Designing a minibinder against an archaeal GYD domain protein

The target is a GYD domain protein from Archaea, possibly one domain of a longer chain. Its site is a largely hydrophobic surface where helices meet strands, and the binder is an 80-residue miniprotein. Every structure and binding outcome here comes from computation, with nothing measured.

Target sequence: MVRFVTITRWTPQTARALDERWNTVITGKAPKAVLDAFAKVKVIALEISMGNNLSVLVYEIEEKDLVEANIVGRYLKDVCTMETYPTIAFEDFLKVREALPMEKIPKPEQWTK

Starting binder sequence: SDEEKEEEARTKVNIIFNTIAMWASGKDPLLQEAAKIYEEVKKSKKLSSKLAKKFVKAAEKVAKKYGQKLPYDEDDFDFD

Here is the predicted structure of the unmutated complex.
């Protein structure tokens, strides 16, 4: 599975429409294509910053489902903005650290020529 | 077909899990219980109505705690 973080932002003018749109998904009333795409996502966590009009969703998707998962984003795109970042879990980051420990990385001045 | 009914049931289970995972913290014991049963569903070669309903019952406890309704109930899983 590939892990992502999506930051969703709204405005005072779009907040109700976004909430109503999401409500159709979480109540099973959204179009079938949207529900099928959402079912391909594995939600890990949702955090909301009401003061900053944003949410942070952590989720995973199988590589084969990445194209289909874009249907959810398309369903919401006119009522919010979304920034999506591929991520790794901290436990997988530990594997990265083990493969290239900091002491094996050249000093920054060696990178700038 | 029986394959189509099972696939539809798995789709609904996945939607339920995503919904409760949006409401509850990952440290919530009720979500953790539902998550354990959800892993049993994912590992199953053939999803039974009994296992699906076991999951729904655990998810209903999360929904009740947060004053919410699930998108599907136990009656949506009478397929075997």
């Amino acid at each position: 599975m590939v892990r992502f973080v999506t930051i969703t932002r709204w405005t005072p003018q779009t907040a109700r429409a976004l909430d109503e749109r999401w409500n159709t998904v979480i109540t099973g009333k959204a179009p079938k294509a949207v529900l099928d795409a959402f079912a391909k996502v594995k939600v890990i966590a949702l955090e909301i910053s009401m003061g900053n009009n944003l949410s942070v969703l952590v989720y995973e998707i199988e590589e084969k489902d990445l194209v289909e998962a874009n249907i959810v984003g398309r369903y919401l795109k006119d009522v919010c903005t979304m920034e999506t970042y591929p991520t790794i879990a901290f436990e997988d980051f530990l594997k990265v650290r083990e493969a290239l420990p900091m002491e094996k990385i050249p000093k920054p001045e060696q990178w700038t020529k | 077909s029986d394959e189509e009914k099972e696939e539809e049931a798995r789709t609904k289970v996945n939607i339920i899990f995503n919904t409760i995972a949006m409401w509850a913290s990952g440290k919530d014991p009720l979500l953790q219980e539902a998550a354990k049963i959800y892993e049993e569903v994912k590992k199953s070669k053939k999803l039974s109505s009994k296992l699906a309903k076991k999951f729904v019952k655990a998810a209903e406890k999360v929904a009740k705690k947060y004053g919410q309704k699930l998108p599907y109930d136990e009656d949506d899983f009478d397929f075997d």

The site includes the target's helical W22, I26, T27, L35, F38 and A39, loop residue V41, and strand residues K42, V43 and L46. The binder meets it mainly through its first helix, helped by a loop carrying P71. Each candidate is compared with the parent sequence, the best design so far. Mutations are always in the binder and come in pairs, so their individual effects can only be inferred.

With M22→F + P71→L, the modelled interaction gets much weaker. In the parent, M22 nestles against the target's W22, V43, L46 and L57, while P71 rests on its I26 and T27. The candidate has no reliable placement. A rigid ring may fit poorly where flexible methionine sits, or the loop may need proline's stiffness.

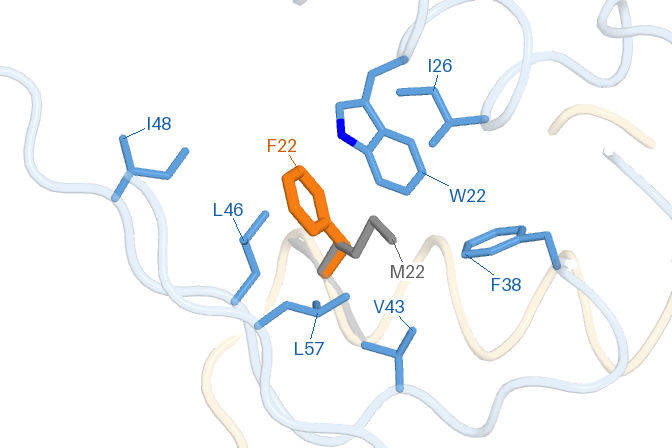
M22→F overlaid on the parent's pose near target W22, V43 and L46, with the old side chain gray, the new one orange and target residues blue. These views use one predicted model apiece and draw its polar contacts as dashes; a bond that most other predictions lack is treated as absent in the text.

M22→V + I37→V weakens the modelled interaction. Of methionine's hydrophobic partners, the shorter valine keeps only the target's L46. Position 37, in the second helix, has no lasting target contact either way, so lost reach at 22 is the likelier cause.

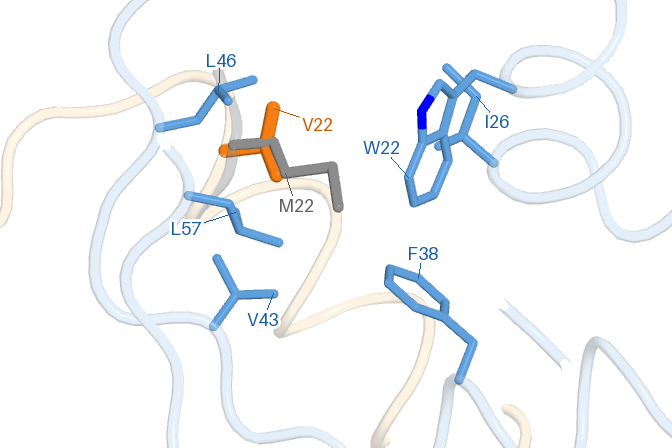
M22→V beside target W22, V43, L46 and L57.

For I15→L + N18→E, the modelled interaction is far weaker, and the binder's position becomes uncertain. I15 normally lies against the target's L35, F38 and A39. N18 hydrogen-bonds to the backbone of target F38, V41 and V43. Glutamate is longer, charged and lacks a side-chain hydrogen donor, so it probably cannot reproduce that network.

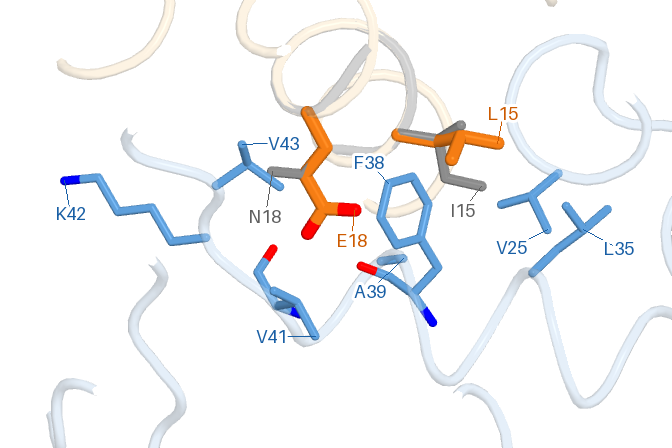
I15→L + N18→E overlaid on the parent's pose near target L35, F38, V41 and V43.

T11→L + Y72→F also makes the modelled interaction much weaker. The parent's T11 sits against target A39, and its loop residue Y72 only grazes target G28 and L35. Both mutations remove a hydroxyl, and leucine adds bulk, but with no dependable pose these modest contacts leave the large loss unexplained.

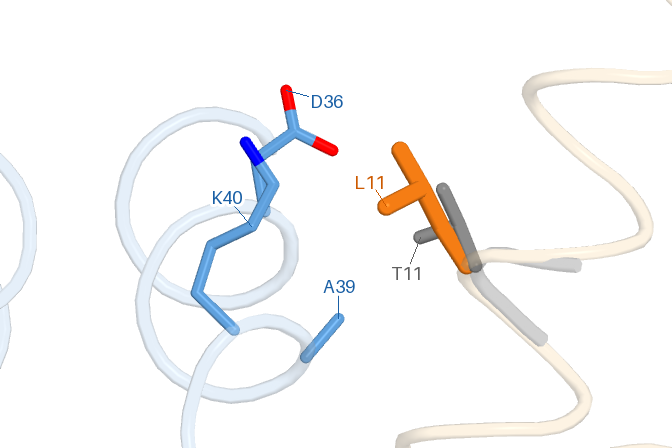
T11→L near target D36, A39 and K40.

The modelled interaction weakens sharply with N18→L + T19→M, leaving no trustworthy pose. Leucine is about asparagine's size, but its side chain cannot hydrogen-bond to the target's backbone. Methionine, meanwhile, puts a long chain where compact threonine meets target I26. Either could be costly.

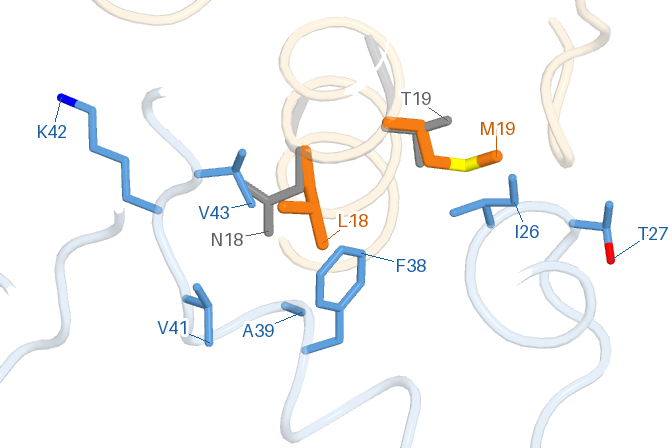
N18→L + T19→M overlaid on the parent's pose near target I26, F38, V41 and V43.

With T19→V + V41→I, the modelled interaction gets much stronger, and this candidate becomes the parent sequence. Valine keeps threonine's branched shape and its contact with target I26, but trades a hydroxyl for a methyl, which should suit that hydrophobic neighbor. The binder's position 41 has no persistent target contact before or after, though isoleucine might improve packing within the binder.

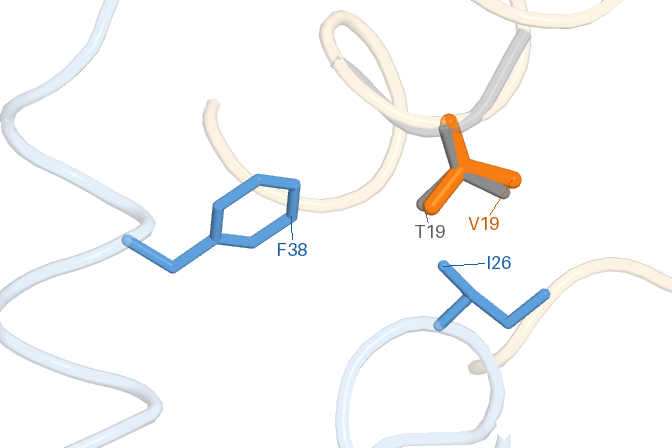
T19→V beside target I26 and F38.

I15→K + F17→I leaves the modelled interaction far weaker, with no convincing placement. Lysine brings a charge to the spot where I15 covers target L35, F38 and A39, and burying charge is usually expensive. F17 only brushes target K42 and V43, making position 15 the likelier culprit.

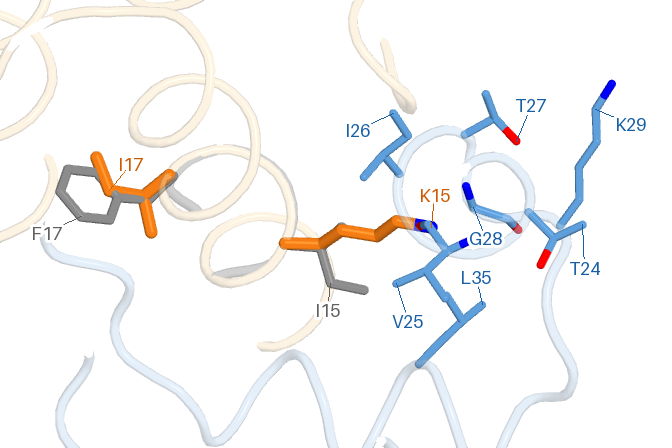
I15→K + F17→I overlaid on the parent's pose, with target V25, I26, T27 and L35 drawn.

E39→H + Y72→R weakens the modelled interaction greatly. In the current parent, E39 on the second helix forms a salt bridge with target K42, whereas histidine lacks the negative charge and hardly reaches that lysine. Arginine also loses Y72's faint contact with target G28 and L35. The broken charge pair is a plausible contributor.

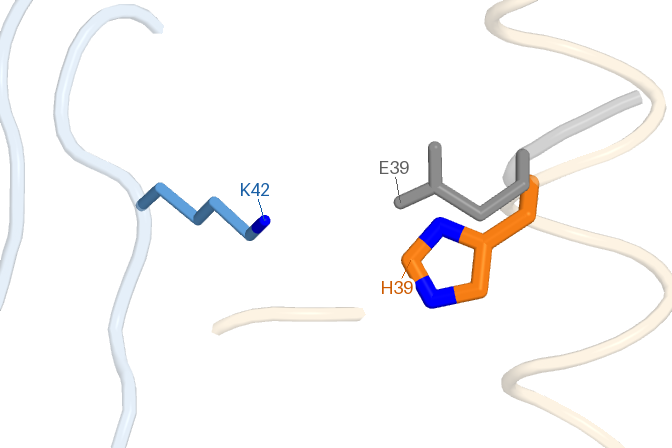
E39→H beside target K42.

F17→H + L31→F makes the modelled interaction stronger, and both mutations join the parent sequence. Where phenylalanine skims target K42 and V43, histidine settles against K42, perhaps because a smaller, polar ring suits a lysine neighbor. Position 31 has no regular target contact in either form, so any contribution from it is probably indirect.

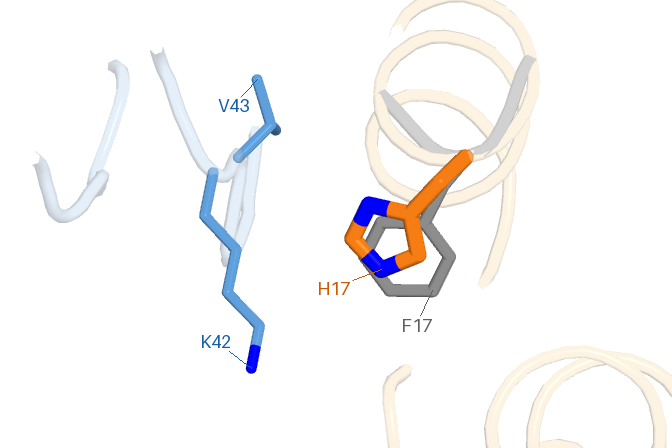
F17→H beside target K42 and V43.

With H17→I + M22→V, the modelled interaction gets weaker. Isoleucine gives up the contact with target K42, and the binder's E39 loses its salt bridge too. M22 in this parent touches target W22, F38, V43 and L46, but valine again reaches only L46, reinforcing the inference that length matters here.

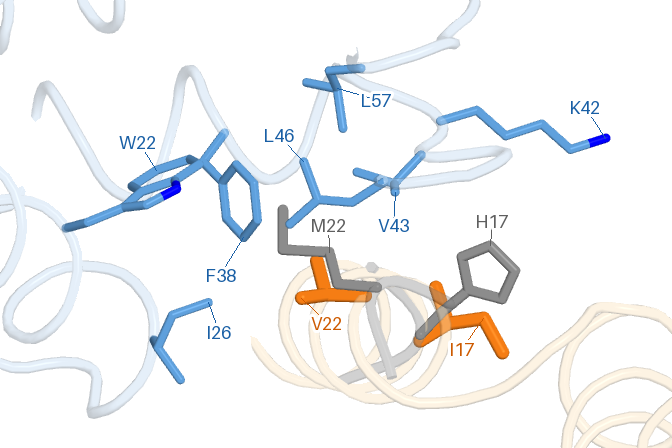
H17→I + M22→V near target W22, F38, K42, V43 and L46.

A much weaker modelled interaction follows N18→D + P71→K. Aspartate still lies against target F38 and V43, but keeps only the backbone hydrogen bond to V43. The bonds to F38 and V41 probably need asparagine's amide NH2 as a donor. Lysine retains proline's contact with target T27, hydrogen-bonds to its backbone and touches G28, yet these additions do not rescue the candidate.

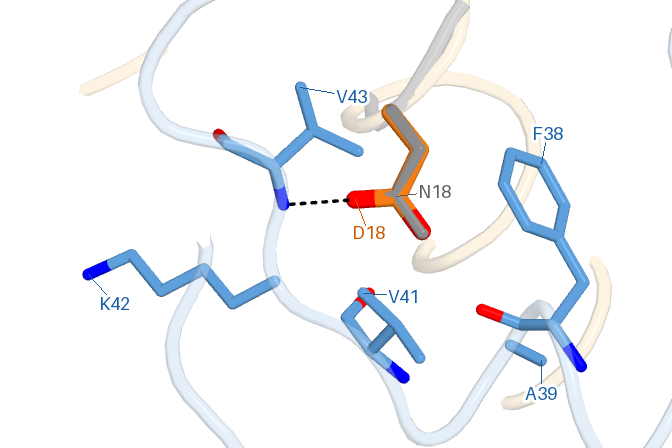
N18→D beside target F38, V41 and V43.

N14→S + H17→K weakens the modelled interaction. The shorter serine still touches target A39 but loses asparagine's hydrogen bond to its backbone. Lysine exchanges histidine's contact with target K42 for a hydrogen bond to the backbone of target V43, and the binder's E39 salt bridge disappears. A new hydrogen bond need not repay the contacts lost around it.

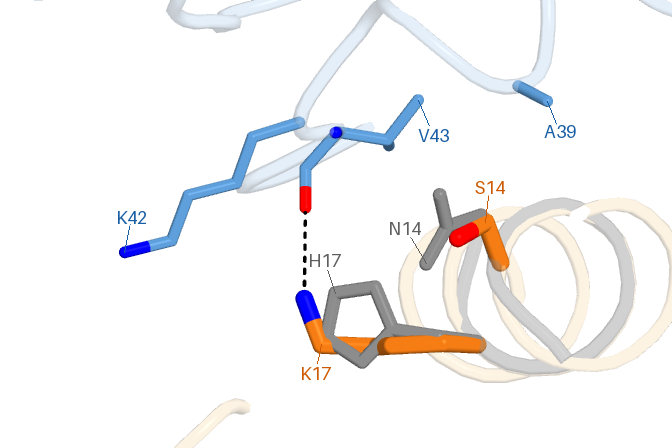
N14→S + H17→K near target A39, K42 and V43.

Under I15→K + E39→S, the modelled interaction is far weaker and no clear pose emerges. Lysine again replaces the isoleucine facing target L35, F38 and A39, while serine removes the negative partner of target K42. Both a hydrophobic contact and a charge pair are presumably compromised.

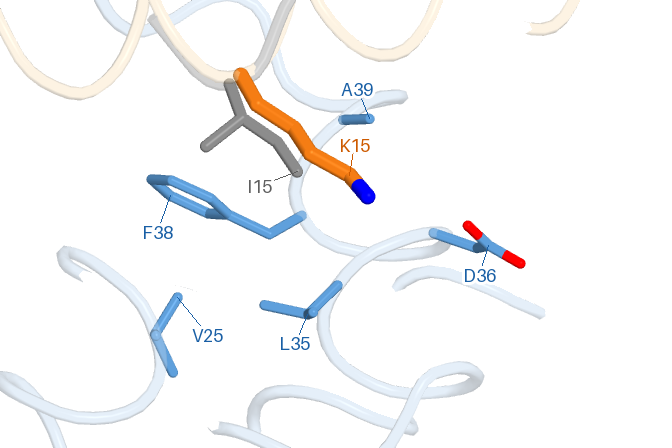
I15→K near target L35, F38 and A39.

N18→Y + A21→W makes the modelled interaction much weaker. N18 and A21 sit a helical turn apart, both against target V43. The candidate cannot be placed reliably, but large rings here would probably crowd the strand, besides removing the amide that bonds to the target's backbone.

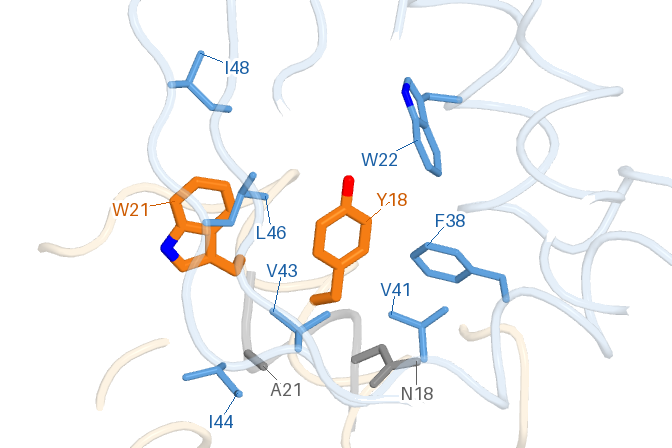
N18→Y + A21→W near target F38, V41, V43 and I44.

With V19→L + A21→K, the modelled interaction weakens markedly. Leucine adds target F38 to the I26 contact, and lysine adds target I44 to the V43 contact. Elsewhere, however, the binder's H17 and E39 both lose hold of target K42. The longer side chains may shift the binder, so extra local contacts can come with a poorer overall fit.

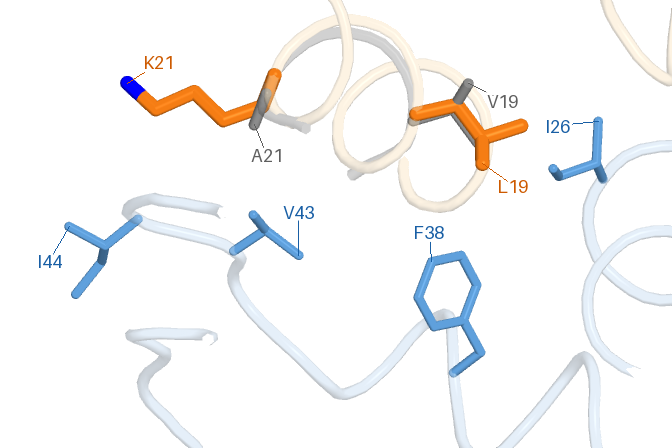
V19→L + A21→K near target I26, F38, V43 and I44.

N18→R + Y72→A gives a far weaker modelled interaction and no credible pose. Arginine can donate hydrogen bonds, but is probably too long to take asparagine's place beside target F38, V41 and V43. Alanine also removes the ring that lightly touches target G28 and L35.

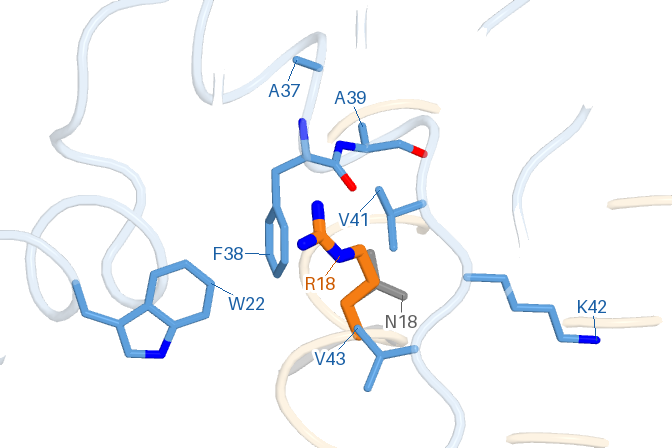
N18→R overlaid on the parent's pose near target F38, V41 and V43.

The best design overall carries F17→H + T19→V + L31→F + V41→I. Its modelled interaction is much stronger than the starting binder's, and its interface is predicted with confidence.

Final binder sequence: SDEEKEEEARTKVNIIHNVIAMWASGKDPLFQEAAKIYEEIKKSKKLSSKLAKKFVKAAEKVAKKYGQKLPYDEDDFDFD

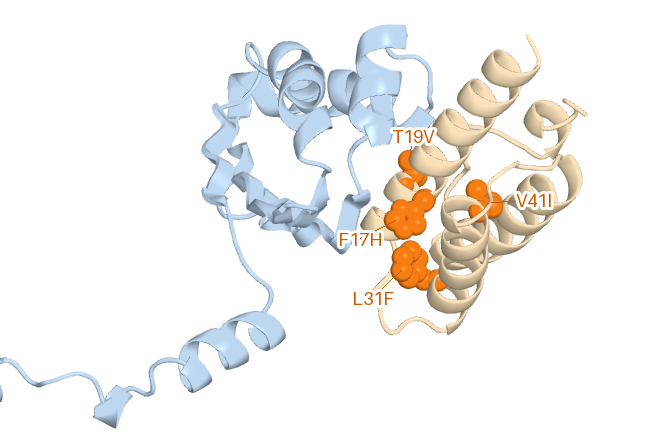
The final complex, with the target pale blue, the binder pale orange and side chains that differ from the start as orange spheres.

Against this target, the predictions favor a helix that combines close hydrophobic packing with hydrogen bonds to the target's backbone. The binder's N18 appears central, bonding to target F38, V41 and V43, and every candidate that replaces it fares much worse, though always with a second mutation present. The binder's N14 adds a backbone bond to target A39. Around these, the favored binder residues are hydrophobic I15 against target L35, F38 and A39, compact V19 against I26, small A21 against V43, and long, flexible M22 reaching W22, F38, V43 and L46.

At the edges, the predictions favor binder H17 and acidic E39 beside target K42, with T11, P71 and Y72 left unchanged. Binder F31 and I41 accompany the gains, with no demonstrated role of their own. The changes to avoid are positive charge at binder position 15, substitution at 18, extra bulk at 19 or 21, shortening at 22, and loss of the salt bridge from 39.